# Swaps in a minibinder against the spore protein Tlp

The target was Tlp, a small, acid-soluble spore protein from Bacillota.

Target sequence: MSSQKYSQPKPDDRSDNVEKLQDMVQNTIENIEESHETLQFASAEEREQIQSKNRRREESIQSMRNEIRDEAAARENGYQ

Starting binder: SPELEREIALIKKLISLALQELGDELEKEVWNAPKTGRTGKSIFEEFSRRIDEMHEFYANELMAIGVSEDDARNIAGQTMLEGFEAWNQ

Backbone model:
């Protein structure tokens, strides 16, 4: 339980970003678990909102992959 | 320097992609958990450990291109958090 690591505190709150991220993961798990229980009762509008969010995520990921691929190719050809 | 800033920007794009893919993977694991028998705690512990490992990995990549250790750790952690936040929007 007390596996907390103590290091010298830094004045910059950004040293907590990994911990904040892990806290967000926990909250996301809980939110997904709750949504899983209620999805069978969701209205058509709520289902569309969920599907729209998933589509946005897929598009964003594909766009980032394409951008990285294009940048890597430009570097091999000497473009910046 | 402009060259270093460009290298940092590329690594940050890689981090953002990795964290959004992590979000997709997390969602699939939690959604399938009743079927696979996994608990939310087990999933959290796995993803928490992976996040620690990713942070160390990306900080090391930033240090390898010349970023100081303190800056590398801060950039990696903040970019990872922002990437997951973007996924969660």
């Amino acid at each position: 339980m007390s596996s907390q690591k103590y290091s010298q505190p830094k004045p910059d709150d950004r040293s907590d970003n990994v911990e904040k991220l892990q806290d967000m993961v926990q909250n996301t798990i809980e939110n997904i678990e709750e949504s899983h229980e209620t999805l069978q009762f969701a209205s058509a509008e709520e289902r569309e909102q969920i599907q729209s969010k998933n589509r946005r995520r897929e598009e964003s990921i594909q766009s980032m992959r394409n951008e990285i691929r294009d940048e890597a190719a430009a570097r091999e050809n000497g473009y910046q | 320097s402009p060259e270093l800033e460009r290298e940092i920007a590329l690594i940050k794009k890689l981090i953002s992609l990795a964290l959004q893919e992590l979000g997709d993977e997390l969602e699939k694991e939690v959604w399938n958990a009743p079927k696979t028998g996994r608990t939310g705690k087990s999933i959290f512990e796995e993803f928490s450990r992976r996040i620690d490992e990713m942070h160390e990995f990306y900080a090391n990549e930033l240090m390898a291109i010349g970023v100081s250790e303190d800056d590398a750790r801060n950039i990696a952690g903040q970019t990872m958090l922002e990437g997951f936040e973007a996924w969660n929007q």

Every structure and outcome described here was predicted by computer, and none was measured.

## W87E

Binder Trp87, in helix 3, lay against target Thr28 and Arg57 and made a backbone hydrogen bond to the latter. With W87E in place, the target was predicted to be engaged worse than by the starting design, which remained the incumbent. Glu87 formed a salt bridge with Arg57 but lost Thr28, and binder Asn88 lost its hydrogen bond to target Lys53. The charge pair apparently could not replace the broad indole ring.

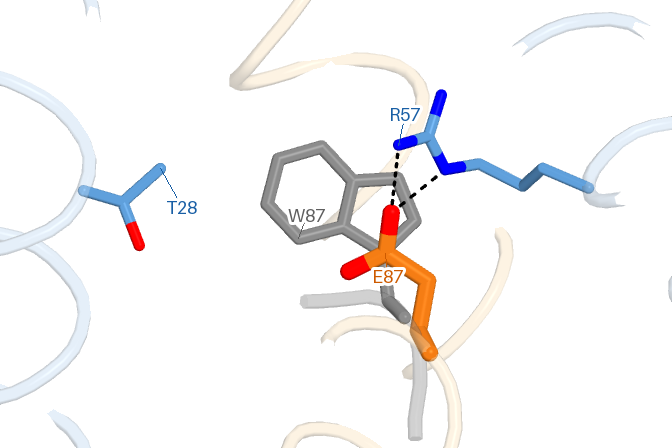
W87E beside target Thr28 and Arg57, with the old side chain gray, the new one orange and target residues blue. In every panel, a dashed line is a polar contact in that particular model; some don't hold up in repeat predictions, and the text doesn't count them.

## G77H

Binder Gly77, in helix 3, grazed target Asn17 and Val18. G77H left the binder far weaker in the prediction and was discarded. No reliable bound arrangement emerged, so the new contacts were unknown. Possibly the site had too little room for a ring.

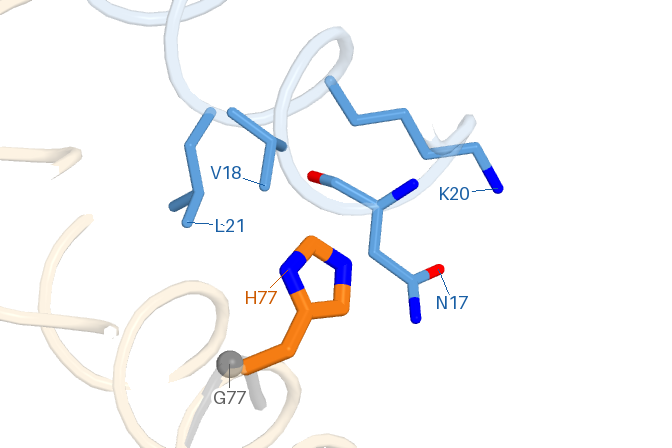
G77H with target Asn17, Val18, Lys20 and Leu21.

## K13R

Binder Lys13, in helix 1, touched target Ile68 and formed a salt bridge with Glu67. The computed verdict on K13R was essentially unchanged binding, and lysine stayed. Arg13 kept the Ile68 contact and paired with target Glu71 instead, probably an even trade of salt bridges.

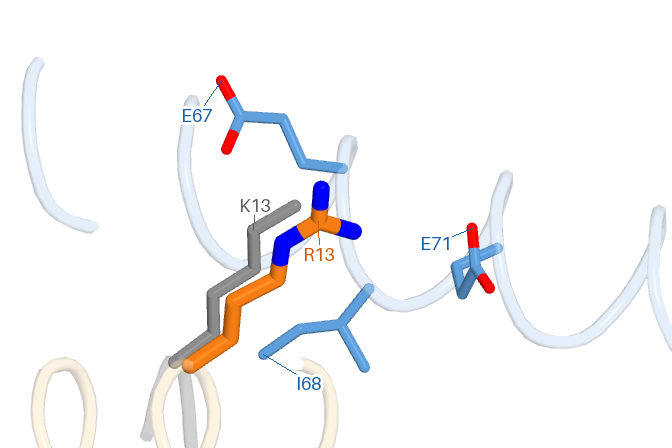
K13R with target Glu67, Ile68 and Glu71.

## Q78E

Binder Gln78, in helix 3, only brushed target Asn17. The Q78E variant did essentially nothing to predicted binding and was not kept. Glu78 made the same faint contact, suggesting a position too peripheral for the charge to matter.

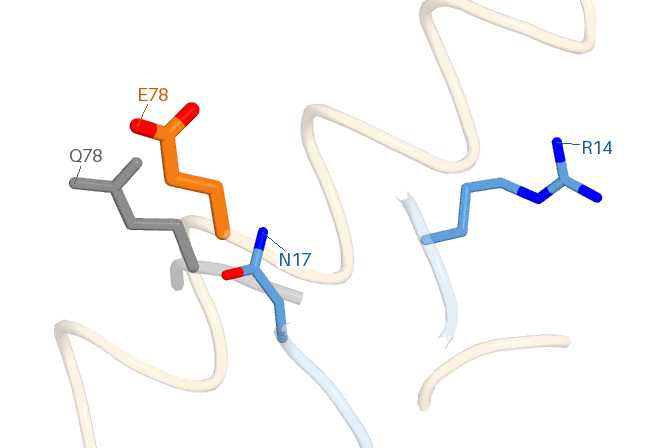
Q78E near target Arg14 and Asn17.

## F44L

Binder Phe44, in helix 2, rested on target Gln22 and Gln26. For F44L, modelled binding persisted at about the incumbent's level, so phenylalanine remained. Leu44 touched target Val25, Gln26 and Ile29, while binder Ser48 lost a hydrogen bond to Gln22. The new nonpolar contacts may have balanced that loss.

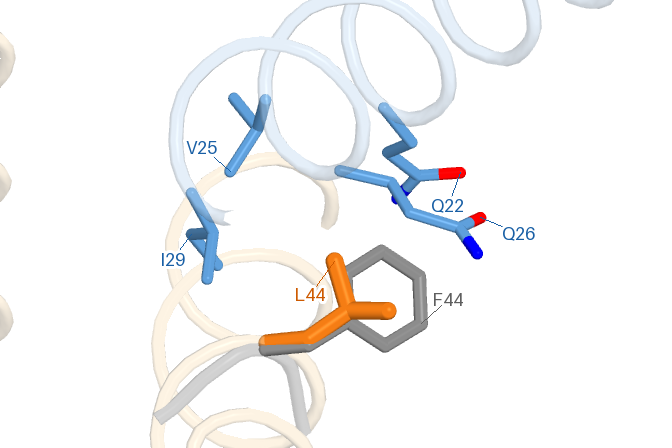
F44L with target Gln22, Val25, Gln26 and Ile29.

## K13L

This swap replaced binder Lys13, the partner of target Glu67 and Ile68, with leucine. With K13L in place, predicted engagement of the target was better, and the variant became the incumbent. Leu13 gave up the salt bridge but still touched both residues and added target Met64. Elsewhere, binder Arg6 paired with target Glu71 while approaching the like-charged Arg75, and binder Ala86 gained a backbone hydrogen bond to target Arg56. Since arginine had only matched lysine, nonpolar packing against Met64 and Ile68 seemed more useful here than positive charge.

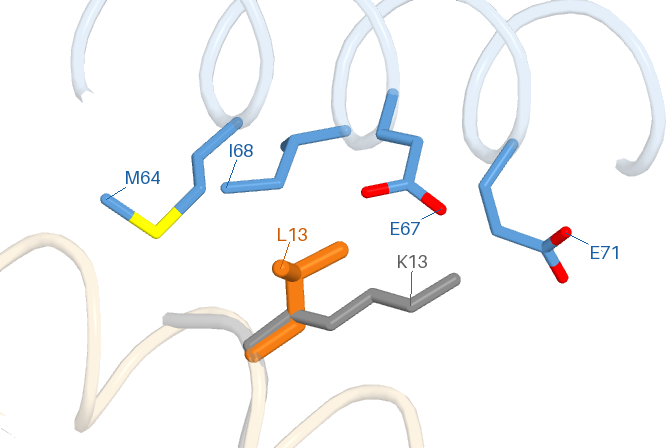
K13L with target Met64, Glu67, Ile68 and Glu71.

## F44W

In the incumbent, binder Phe44 contacted target Gln22, Gln26 and Ile29. F44W left an about equally good binder in the prediction and was set aside. Trp44 lay against target Val25, Gln26 and Ile29 and hydrogen-bonded to the Gln22 backbone, but binder Ser48 again lost a bond to Gln22. The site apparently accommodated hydrophobic side chains of quite different sizes.

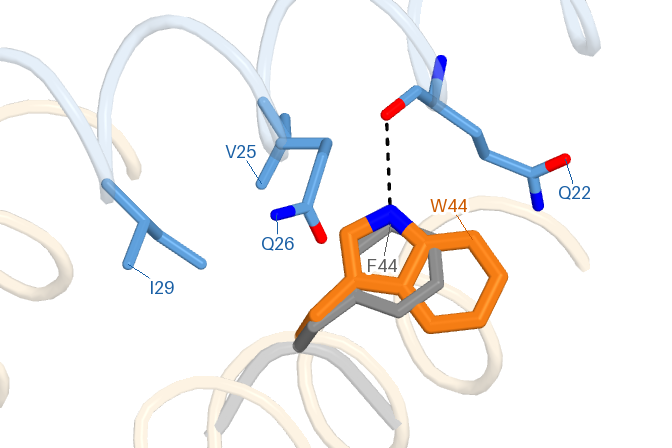
F44W with target Gln22, Val25, Gln26 and Ile29.

## L17E

Binder Leu17, in helix 1, nestled against target Ile61, Met64 and Arg65. The verdict on L17E was greatly reduced predicted binding, and leucine stayed. Glu17 held no stable contact, the binder shifted, and its Arg6 and Glu7 lost their salt bridges to target Glu71 and Arg75. Stripping water from a carboxylate is costly, which probably made this largely nonpolar patch unsuitable despite the nearby Arg65.

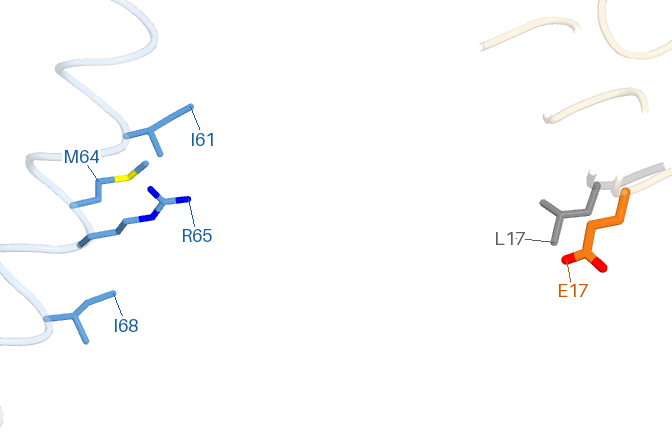
L17E with target Ile61, Met64, Arg65 and Ile68.

## G77Q

Glutamine replaced binder Gly77, which had skimmed target Asn17 and Val18. The G77Q variant reduced modelled binding and was dropped. Gln77 touched Asn17 and hydrogen-bonded to the backbone of target Arg14, gains that did not explain the decline. Together with the histidine result, this suggested that glycine's small size or backbone freedom mattered.

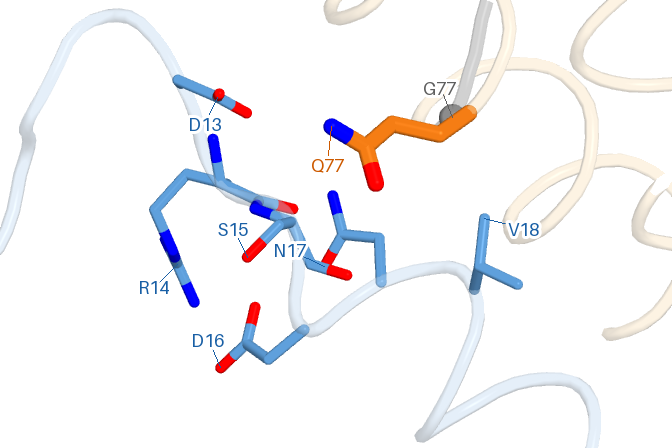
G77Q beside the target stretch from Asp13 to Val18.

## N88K

Binder Asn88, near the end of helix 3, made a backbone hydrogen bond to target Lys53. For N88K, computed binding deteriorated, and the incumbent stood. Lys88 lay against target Met24 instead, and binder Ala86 and Trp87 lost backbone hydrogen bonds to target Arg56. The swap may have repositioned the helix end, which is one way a side chain can disturb backbone contacts.

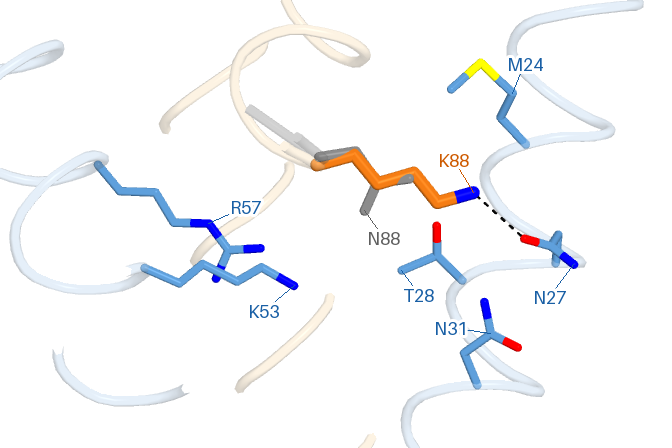
N88K with target residues including Met24, Lys53 and Arg57.

## Q20F

Binder Gln20, in helix 1, hydrogen-bonded to target Ser60 and touched Ile61 and Met64. With Q20F in place, the target was predicted to be engaged better, making K13L/Q20F the incumbent. Phe20 lost the hydrogen bond but spread across target Arg57, Ser60, Ile61 and Met64. Its ring likely extended the hydrophobic stripe formed by binder Leu13 and Leu17 on successive helical turns.

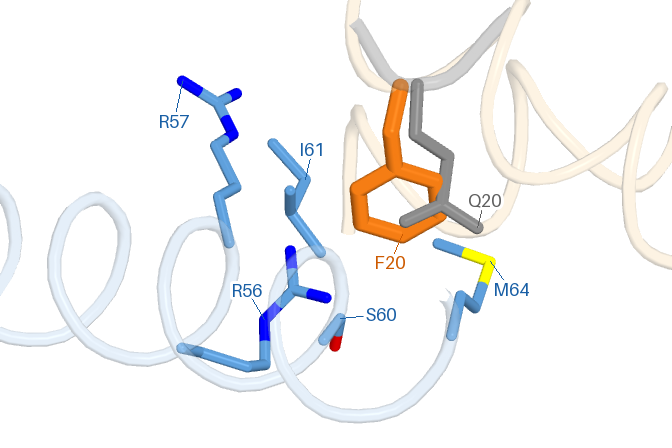
Q20F with target Arg56, Arg57, Ser60, Ile61 and Met64.

## W31P

Binder Trp31, late in helix 1, contacted target Ile32, His36 and Leu39, with a backbone hydrogen bond to His36. W31P left a stronger predicted binder and was carried forward in the incumbent. Pro31 still touched Ile32 and His36, without Leu39 or the hydrogen bond, and binder Val30 reached target Glu33. These contacts did not readily explain the gain. Proline restricts the backbone and may have favored a local shape that fitted the target.

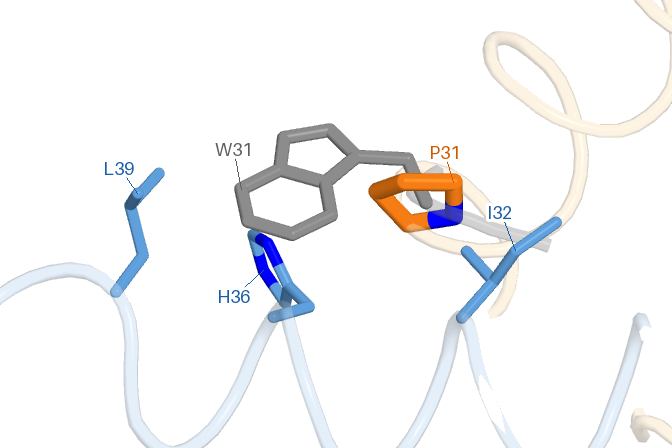
W31P with target Ile32, His36 and Leu39.

## S16T

Binder Ser16, in helix 1, scarcely reached target Met64. The modelled verdict on S16T was practically unchanged binding, so serine stayed. Thr16 met Met64 more fully, and binder Leu19 touched target Leu21. An extra methyl group perhaps added little because binder Leu13, Leu17 and Phe20 already covered Met64.

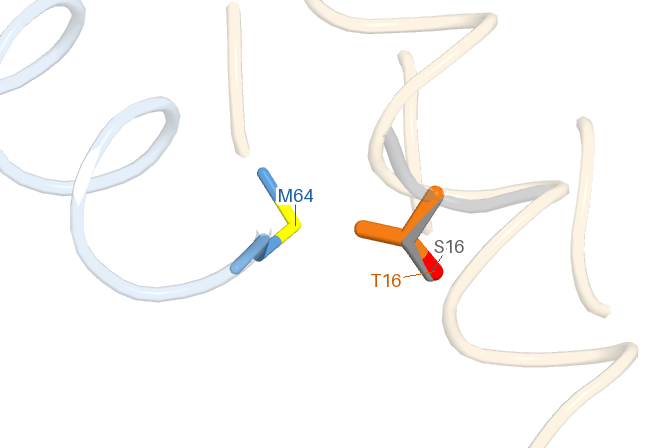
S16T beside target Met64.

## L10Y

Binder Leu10, in helix 1, leaned on target Glu71. The L10Y variant made essentially no difference to expected binding and was not adopted. Tyr10 contacted target Ile68, Glu71 and Arg75, and binder Leu17 also reached Ile68. Covering more of this largely charged surface apparently brought little benefit.

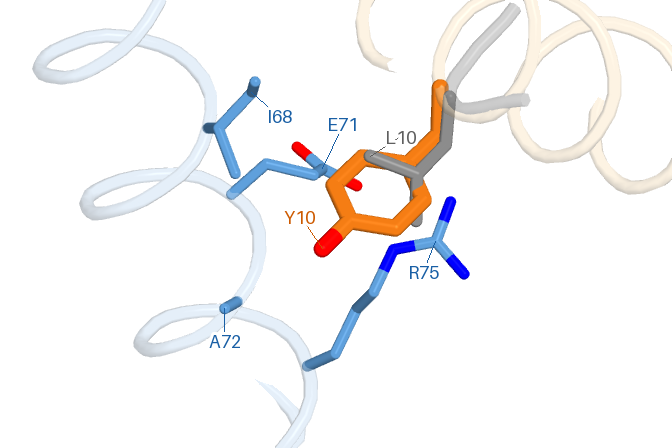
L10Y with target Ile68, Glu71, Ala72 and Arg75.

## F20E

Binder Phe20 covered target Arg57, Ser60, Ile61 and Met64. For F20E, predicted binding deteriorated sharply, and phenylalanine was retained. The variant could not be placed reliably on the target. Since similarly sized but neutral glutamine had been accommodated here, the likely problem was a negative charge against Ile61 and Met64, compounded by losing the ring.

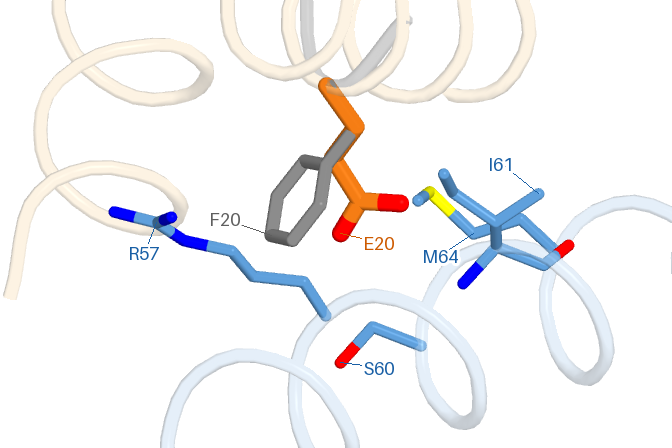
F20E laid onto the incumbent's pose, with target Arg57, Ser60, Ile61 and Met64.

## D71V

Binder Asp71, in helix 3, had no lasting contact with the target. The computed verdict on D71V was about the same binding, and aspartate stayed. Val71 had no lasting contact either, so the position probably lay outside the interface.

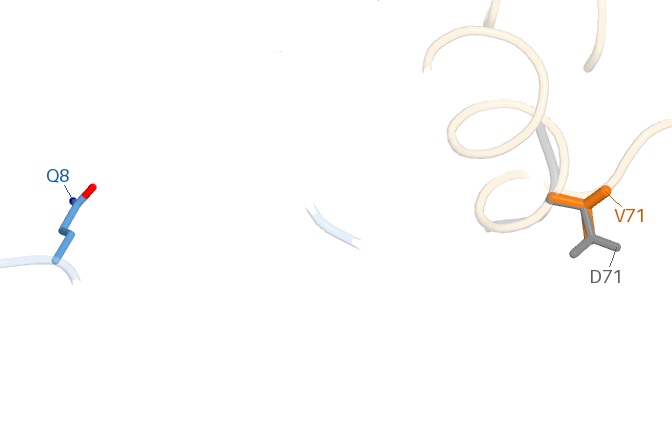
D71V with target Gln8.

## The resulting design

The best design overall was K13L/Q20F/W31P, predicted to bind far better than the start and with a confidently modelled interface.

Final binder: SPELEREIALIKLLISLALFELGDELEKEVPNAPKTGRTGKSIFEEFSRRIDEMHEFYANELMAIGVSEDDARNIAGQTMLEGFEAWNQ

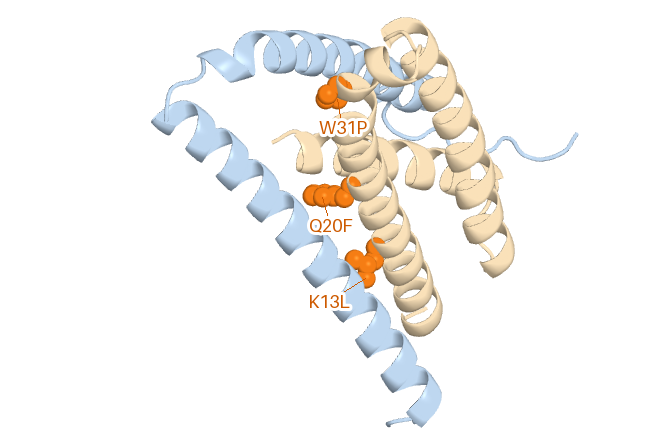
The whole final complex, with the target pale blue, the binder pale orange and the side chains changed by K13L/Q20F/W31P as orange spheres.

## What Tlp wanted from a binder

The predictions favored a hydrophobic stripe on binder helix 1, with leucines at 13 and 17 and an aromatic ring at 20, facing target Ile61, Met64 and Ile68. Flanking salt bridges, not themselves tested, joined binder Glu7, Glu21 and Glu27 to target Arg75, Arg65 and Arg57, respectively. Binder Ile51, Met80, Leu81 and Phe84, also untested, covered a second nonpolar patch around target Leu21.

Elsewhere on the binder, the predictions preferred proline to tryptophan at 31, and favored keeping tiny Gly77, bulky Trp87 and polar Asn88. Position 44 accepted several hydrophobic side chains, and the swaps at 10, 16, 71 and 78 made little difference. The changes to avoid were above all glutamate at 17 or 20 and histidine at 77, followed by glutamine at 77, glutamate at 87 and lysine at 88.